# Shaping a nanobody against an archaeal PIN protein

The target is a putative PIN-family toxin from an archaeal toxin-antitoxin system. Its site is largely helical, mixing many acidic side chains with hydrophobic and basic ones.

Target sequence: MRVVVDTNVLISALVGHGKPRRLLTELLERHQIVSSPQMLAEFVEVMSREKFAEVGRSRLASFLSILVRRATIVSVKHTRRVIAQDPEDDMVLSTALKASASCIVSGDEHLLGLKSFRGVKIVTVEEMLETLGPRTAAS

Starting nanobody: QLQLVESGGGLVQAGGSMRLSCAASGFIRSSAIGWHRQAPGKQRELVAKIERGKTDYDDSVKGRFTISRDNTKNTVYLQMNSLKVEDTAVYYCAAQTRYSEYGLVYWGQGTQVTVSS

Numbering runs sequentially along each chain, not by an antibody scheme. All structures are computed, and each effect comes from comparing predicted interfaces rather than from measurement. Every candidate carries binder mutations added to the best design so far and is judged against that design.

## The acidic surface and its edges

Q: Binder Arg52 (CDR2) forms salt bridges with target Asp86 and Asp108, as Arg98 (CDR3) does with target Asp89 and Asp108. Is Arg52 to Ser plus Arg98 to Tyr likely to harm binding?

A: Yes, it is predicted to be harmful. No reliable pose emerges, perhaps because both positive charges leave an acidic patch together.

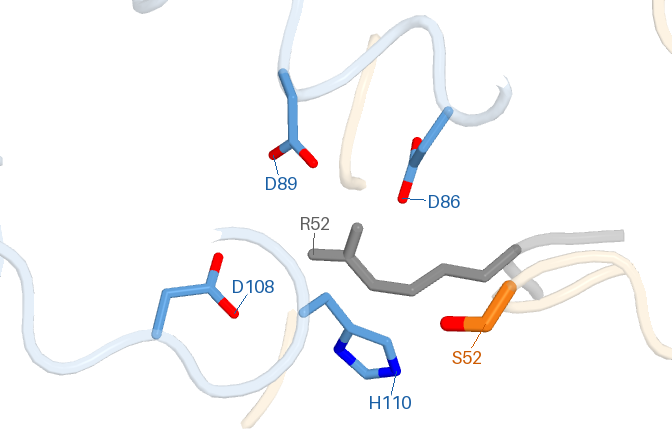
Arg52 to Ser on the earlier pose, with the old side chain gray, the new orange, and target Asp86, Asp89, Asp108 and His110 blue. Dashes in these pictures mark polar contacts in a single prediction; only those that persist from model to model count as bonds in the text.

Q: Binder Ile28 (CDR1) has no consistent target contact. Should the Ile28 to Val candidate bind worse?

A: No, it is predicted to bind better, and is kept. Val28 rests against target Glu42 and Glu45, and binder Tyr99 gains a hydrogen bond to that Glu42. The shorter side chain may seat the loop better.

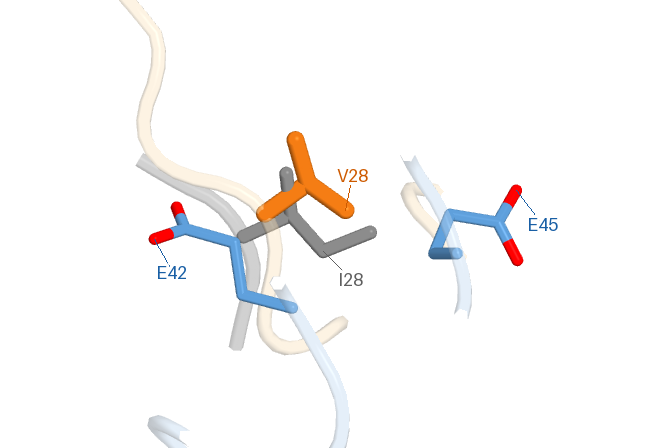
Ile28 to Val, beside target Glu42 and Glu45.

Q: Binder Gly103 (CDR3) grazes target Arg49. Up, down or flat: how does Gly103 to Thr affect predicted binding?

A: Down. The candidate cannot be placed with confidence, and the contacts do not reveal why.

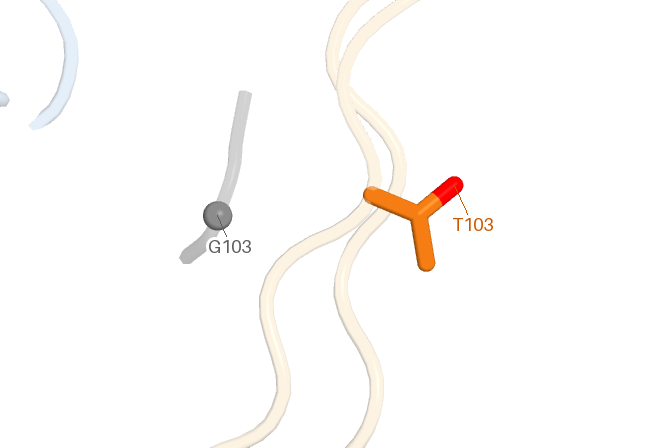
Gly103 to Thr, overlaid on the earlier pose.

Q: Binder Arg29 (CDR1) pairs with target Asp6 and Glu42, and Arg98 with target Asp86, Asp89 and Asp108. Say we introduce Arg29 to Ala and Arg98 to Ser. Gain, loss or no real change?

A: A large predicted loss, with no dependable pose. Small neutral residues cannot form these salt bridges, a likely cause, though neither mutation is isolated.

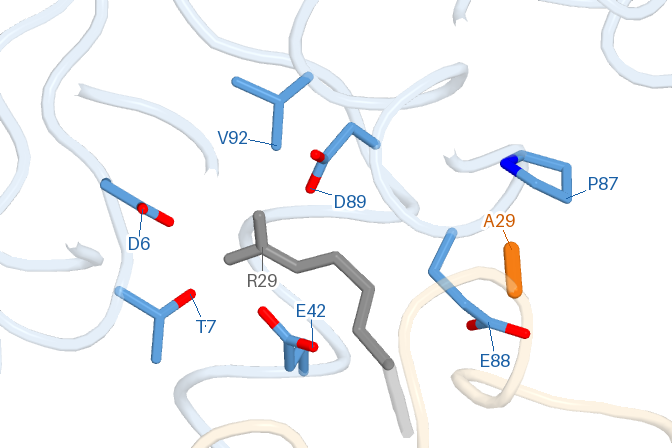
Arg29 to Ala on the earlier pose, near target Asp6, Glu42 and Glu88.

## Backbone contacts and the periphery

Q: Binder Ser30 (CDR1) hydrogen-bonds to target Glu88, Gly103 brushes target Arg49, and binder Val105 (CDR3) has no stable contact. Are Ser30 to Ile, Gly103 to Thr and Val105 to Asp together likely to be harmful?

A: No, they are predicted to help, and all carry forward. Backbone hydrogen bonds link Ile30, Thr103 and Asp105 to target Glu88, Lys51 and Arg49 respectively, and binder Leu2 and Phe27 to target Glu45. Aspartate may suit that basic target loop. Thr103, unfavorable alone, is acceptable in this company.

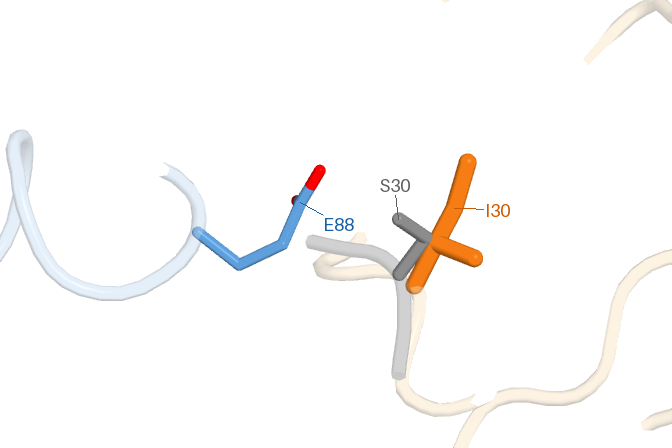
Ser30 to Ile, beside target Glu88.

Q: Binder Val28 and Asp105 make backbone hydrogen bonds with target Glu45 and Arg49 respectively. Should Val28 to Ile with Asp105 to Tyr bind worse than the best design so far?

A: Yes, it is predicted to be worse. Tyr105 retains its bond, but binder positions 27 and 28 lose theirs to target Glu45, which may explain the decline.

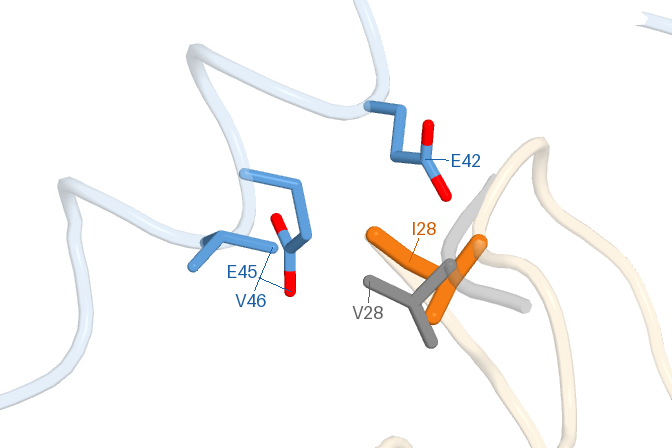
Val28 to Ile, with target Glu42, Glu45 and Val46.

Q: Binder Lys54 (CDR2) and Glu101 (CDR3) make no lasting target contact. Do Lys54 to Arg and Glu101 to Pro send predicted binding up, down or leave it flat?

A: Up, and both are kept. Arg54 stays uninvolved and Pro101 only skims target Ser12, so contacts explain little. Proline might stiffen the loop or help by removing a negative charge near an acidic site.

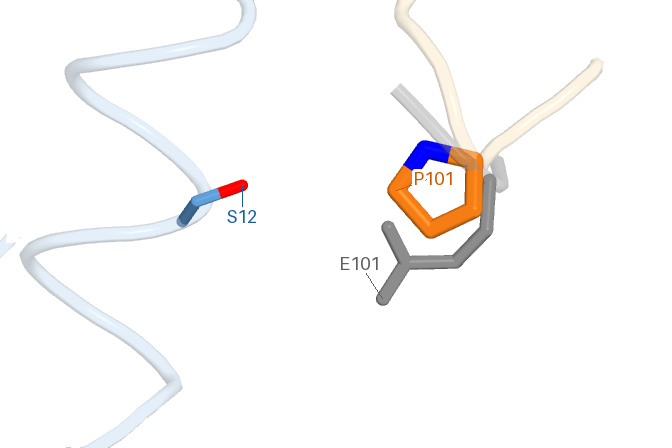
Glu101 to Pro, near target Ser12.

Q: Binder Gln96 (CDR3) has no regular partner on the target. Say we change Gln96 to Met. Gain, loss or no real change?

A: A predicted loss. Met96 finds no partner either, so the effect seems indirect: binder Ile30 loses its bond to target Glu88, and Arg52 its bridge to target Asp86.

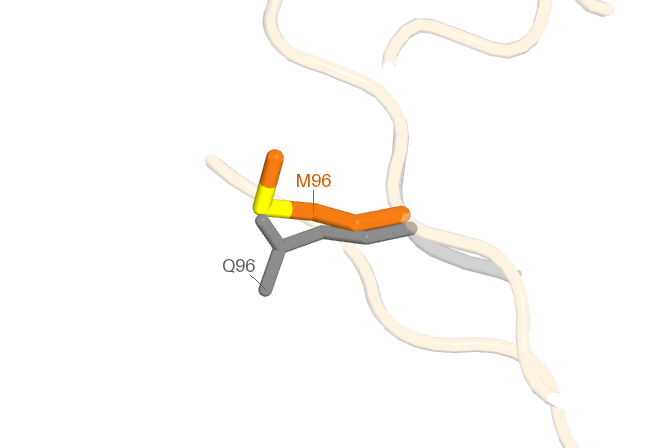
Gln96 to Met in the binder.

## The target's helical face

Q: Binder Arg29 bridges to target Asp6 and Glu42. In CDR3, Tyr102 lies against target Ile11 and Phe52, and Tyr106 hydrogen-bonds to target Arg49. Are Arg29 to Tyr, Tyr102 to Phe and Tyr106 to Asp likely to be harmful?

A: Yes, the predicted harm is large, and no convincing pose forms. Losing the arginine's charge is a plausible cause, but the other mutations may contribute.

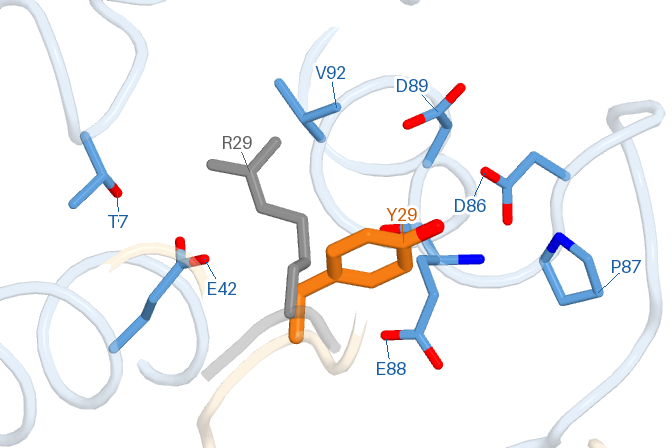
Arg29 to Tyr on the earlier pose, near target Glu42, Glu88 and Asp89.

Q: Binder Val28 both touches target Glu45 and makes a backbone hydrogen bond with it. Should Val28 to Ile alone bind worse?

A: Yes, weaker binding is expected. Ile28 contacts target Glu45 and Val46 but lacks the bond, suggesting that extra bulk disturbs the backbone. Binder Arg98 also takes over Arg52's bridges to target Asp86, Asp89 and Asp108.

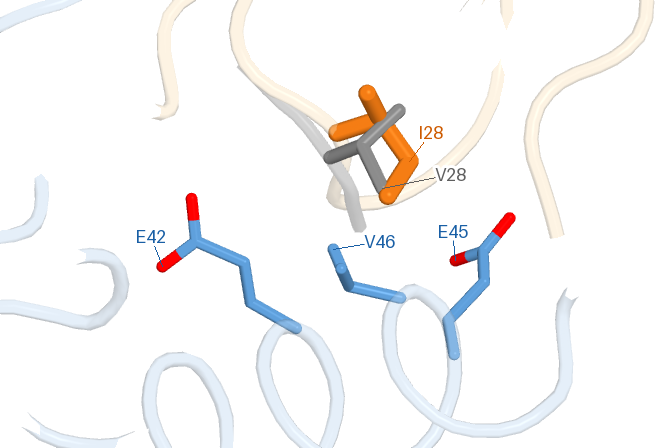
Val28 to Ile, among target Glu42, Glu45 and Val46.

Q: In CDR1, Gly26 grazes target Glu45, while Phe27 covers target Ala41 and Glu42. Binder Tyr102 meets target Ile11 and Phe52. Up, down or flat for Gly26 to Tyr, Phe27 to Ser and Tyr102 to Ser?

A: Predicted binding goes far down. Tyr26 and Ser27 make only glancing contacts, and Ser102 no steady ones. Lost aromatic packing and lost backbone bonds to target Glu45 and Lys51 probably contribute.

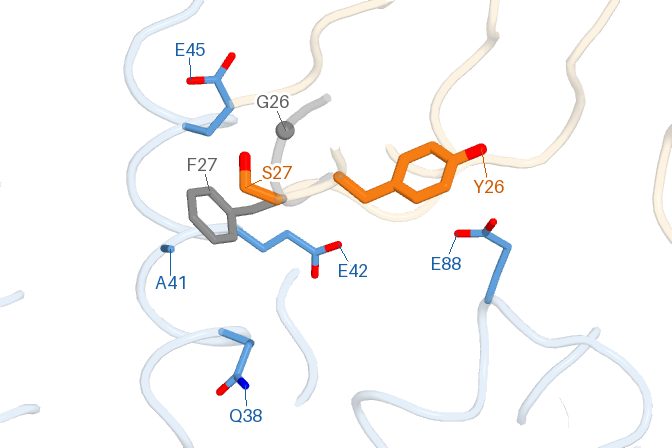
Phe27 to Ser and Gly26 to Tyr, with target Gln38, Ala41, Glu42, Glu45 and Glu88.

Q: Besides its ring contacts, binder Phe27 has a backbone bond to target Glu45. Say we make only Phe27 to Lys. Gain, loss or no real change?

A: A large predicted loss. Lys27 hardly reaches target Ala41 and Glu42, and binder positions 27 and 28 lose their bonds to target Glu45. Even beside acidic residues, positive charge apparently cannot replace the ring.

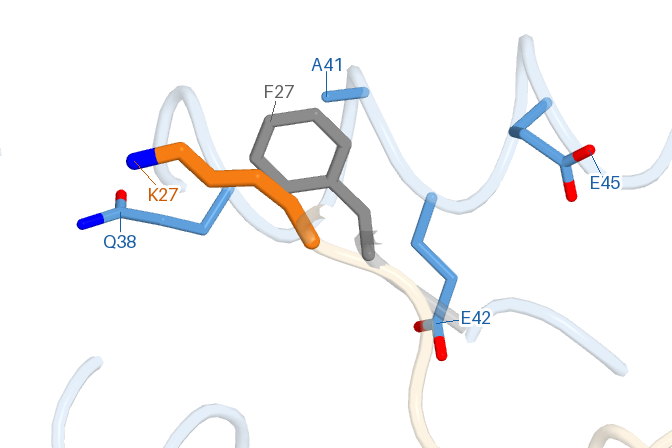
Phe27 to Lys, with target Gln38, Ala41, Glu42 and Glu45.

## Around the binder's loops

Q: Neither binder Ala32 (CDR1) nor Gln96 steadily touches the target. Is Ala32 to Ser plus Gln96 to Met likely to be harmful?

A: Yes, it is predicted to harm binding. Neither gains a contact, but the pose shifts. The links to target Glu88 and Asp86 lost with Met96 alone disappear again, suggesting a similar indirect effect.

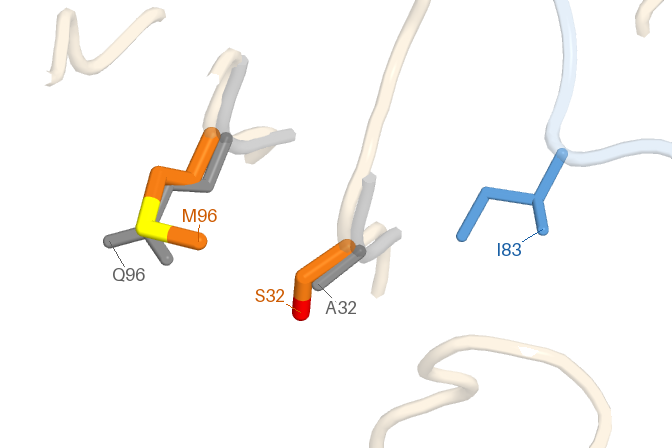
Ala32 to Ser and Gln96 to Met, with target Ile83.

Q: Binder Ser31 (CDR1) has no persistent contact, and Ser100 (CDR3) brushes target Asn8, Ser12 and Gly107. Should Ser31 to Arg with Ser100 to Gly bind worse?

A: No, better binding is predicted, and both carry forward. Arg31 finds no steady partner and Gly100 just grazes target Asn8, leaving the gain unexplained by contacts. Longer-range attraction or an easier loop turn might help.

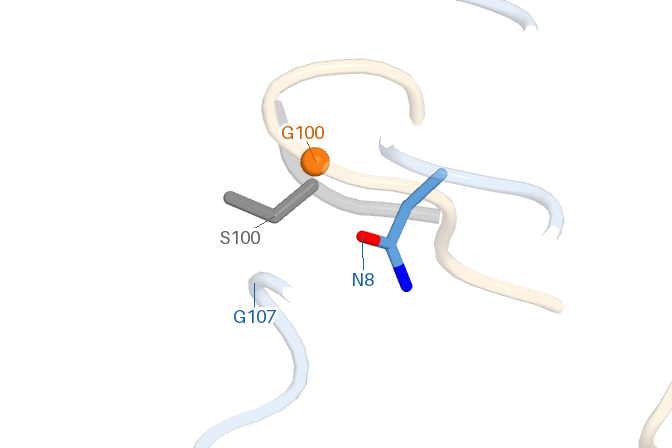
Ser100 to Gly, near target Asn8 and Gly107.

Q: Binder Arg52 bridges to target Asp86 and Asp108 and leans on target His110. Up, down or flat for Arg52 to Asn?

A: Predicted binding is about flat, so Arg52 stays. Asn52 hydrogen-bonds to target His110, which binder Arg31 now touches, and binder Arg29 reaches target Asp89. These contacts may offset the lost bridges.

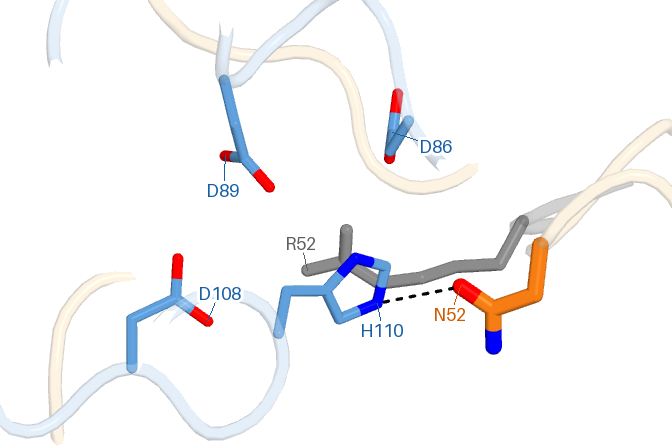
Arg52 to Asn, with target Asp86, Asp89, Asp108 and His110.

Q: Binder Gly26 lightly touches target Glu45. Say we engineer Gly26 to Asn. Gain, loss or no real change?

A: A large predicted loss. Asn26 still grazes that glutamate, but binder Phe27 and Val28 lose their backbone bonds to it. Glycine probably permits a loop shape that larger residues resist.

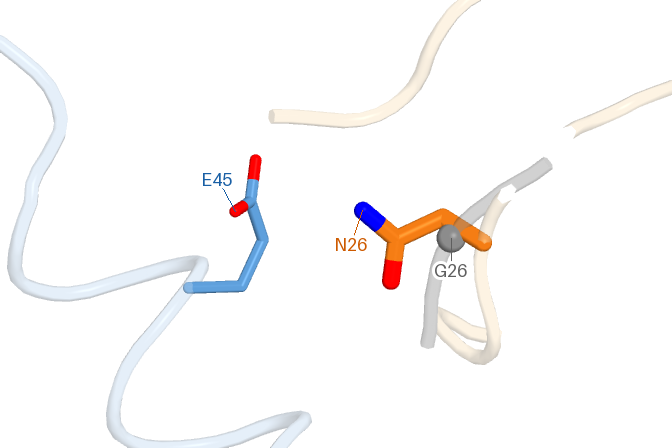
Gly26 to Asn, beside target Glu45.

## The whole interface

The best design overall combines Ile28 to Val, Ser30 to Ile, Ser31 to Arg, Lys54 to Arg, Ser100 to Gly, Glu101 to Pro, Gly103 to Thr and Val105 to Asp. Its interface is confidently modelled, and its predicted binding is far better than the start's.

Its sequence: QLQLVESGGGLVQAGGSMRLSCAASGFVRIRAIGWHRQAPGKQRELVAKIERGRTDYDDSVKGRFTISRDNTKNTVYLQMNSLKVEDTAVYYCAAQTRYGPYTLDYWGQGTQVTVSS

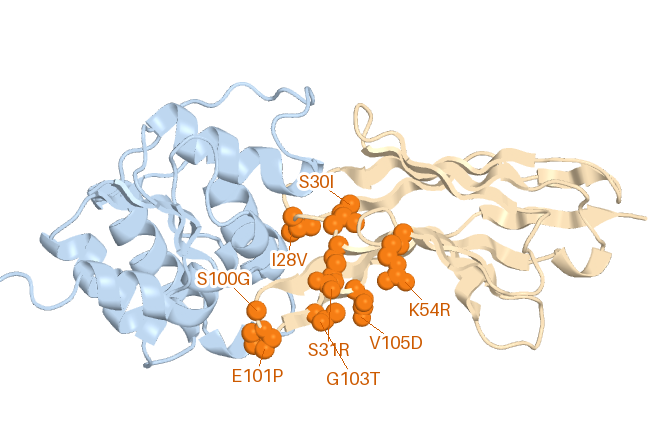
The final complex, with the target pale blue, the binder pale orange and changed side chains as orange spheres.

The predictions favor a CDR1 whose backbone bonds to target Glu45, with glycine at binder position 26, aromatic phenylalanine at 27 and compact valine at 28. Binder Arg29 supplies positive charge to target Asp6 and Glu42, though it is only ever replaced alongside other mutations. Binder position 52 accepts arginine or polar asparagine.

In CDR3, the favored design sets aromatic Tyr99 and Tyr102 against the hydrophobic surface around target Ile11, while binder residues 103 to 106 engage target Arg49, Lys51 and Phe52 through packing and hydrogen bonds. The predictions argue against added bulk at binder positions 26 and 28, losing the ring at 27, methionine at 96, and removing interface arginines in pairs.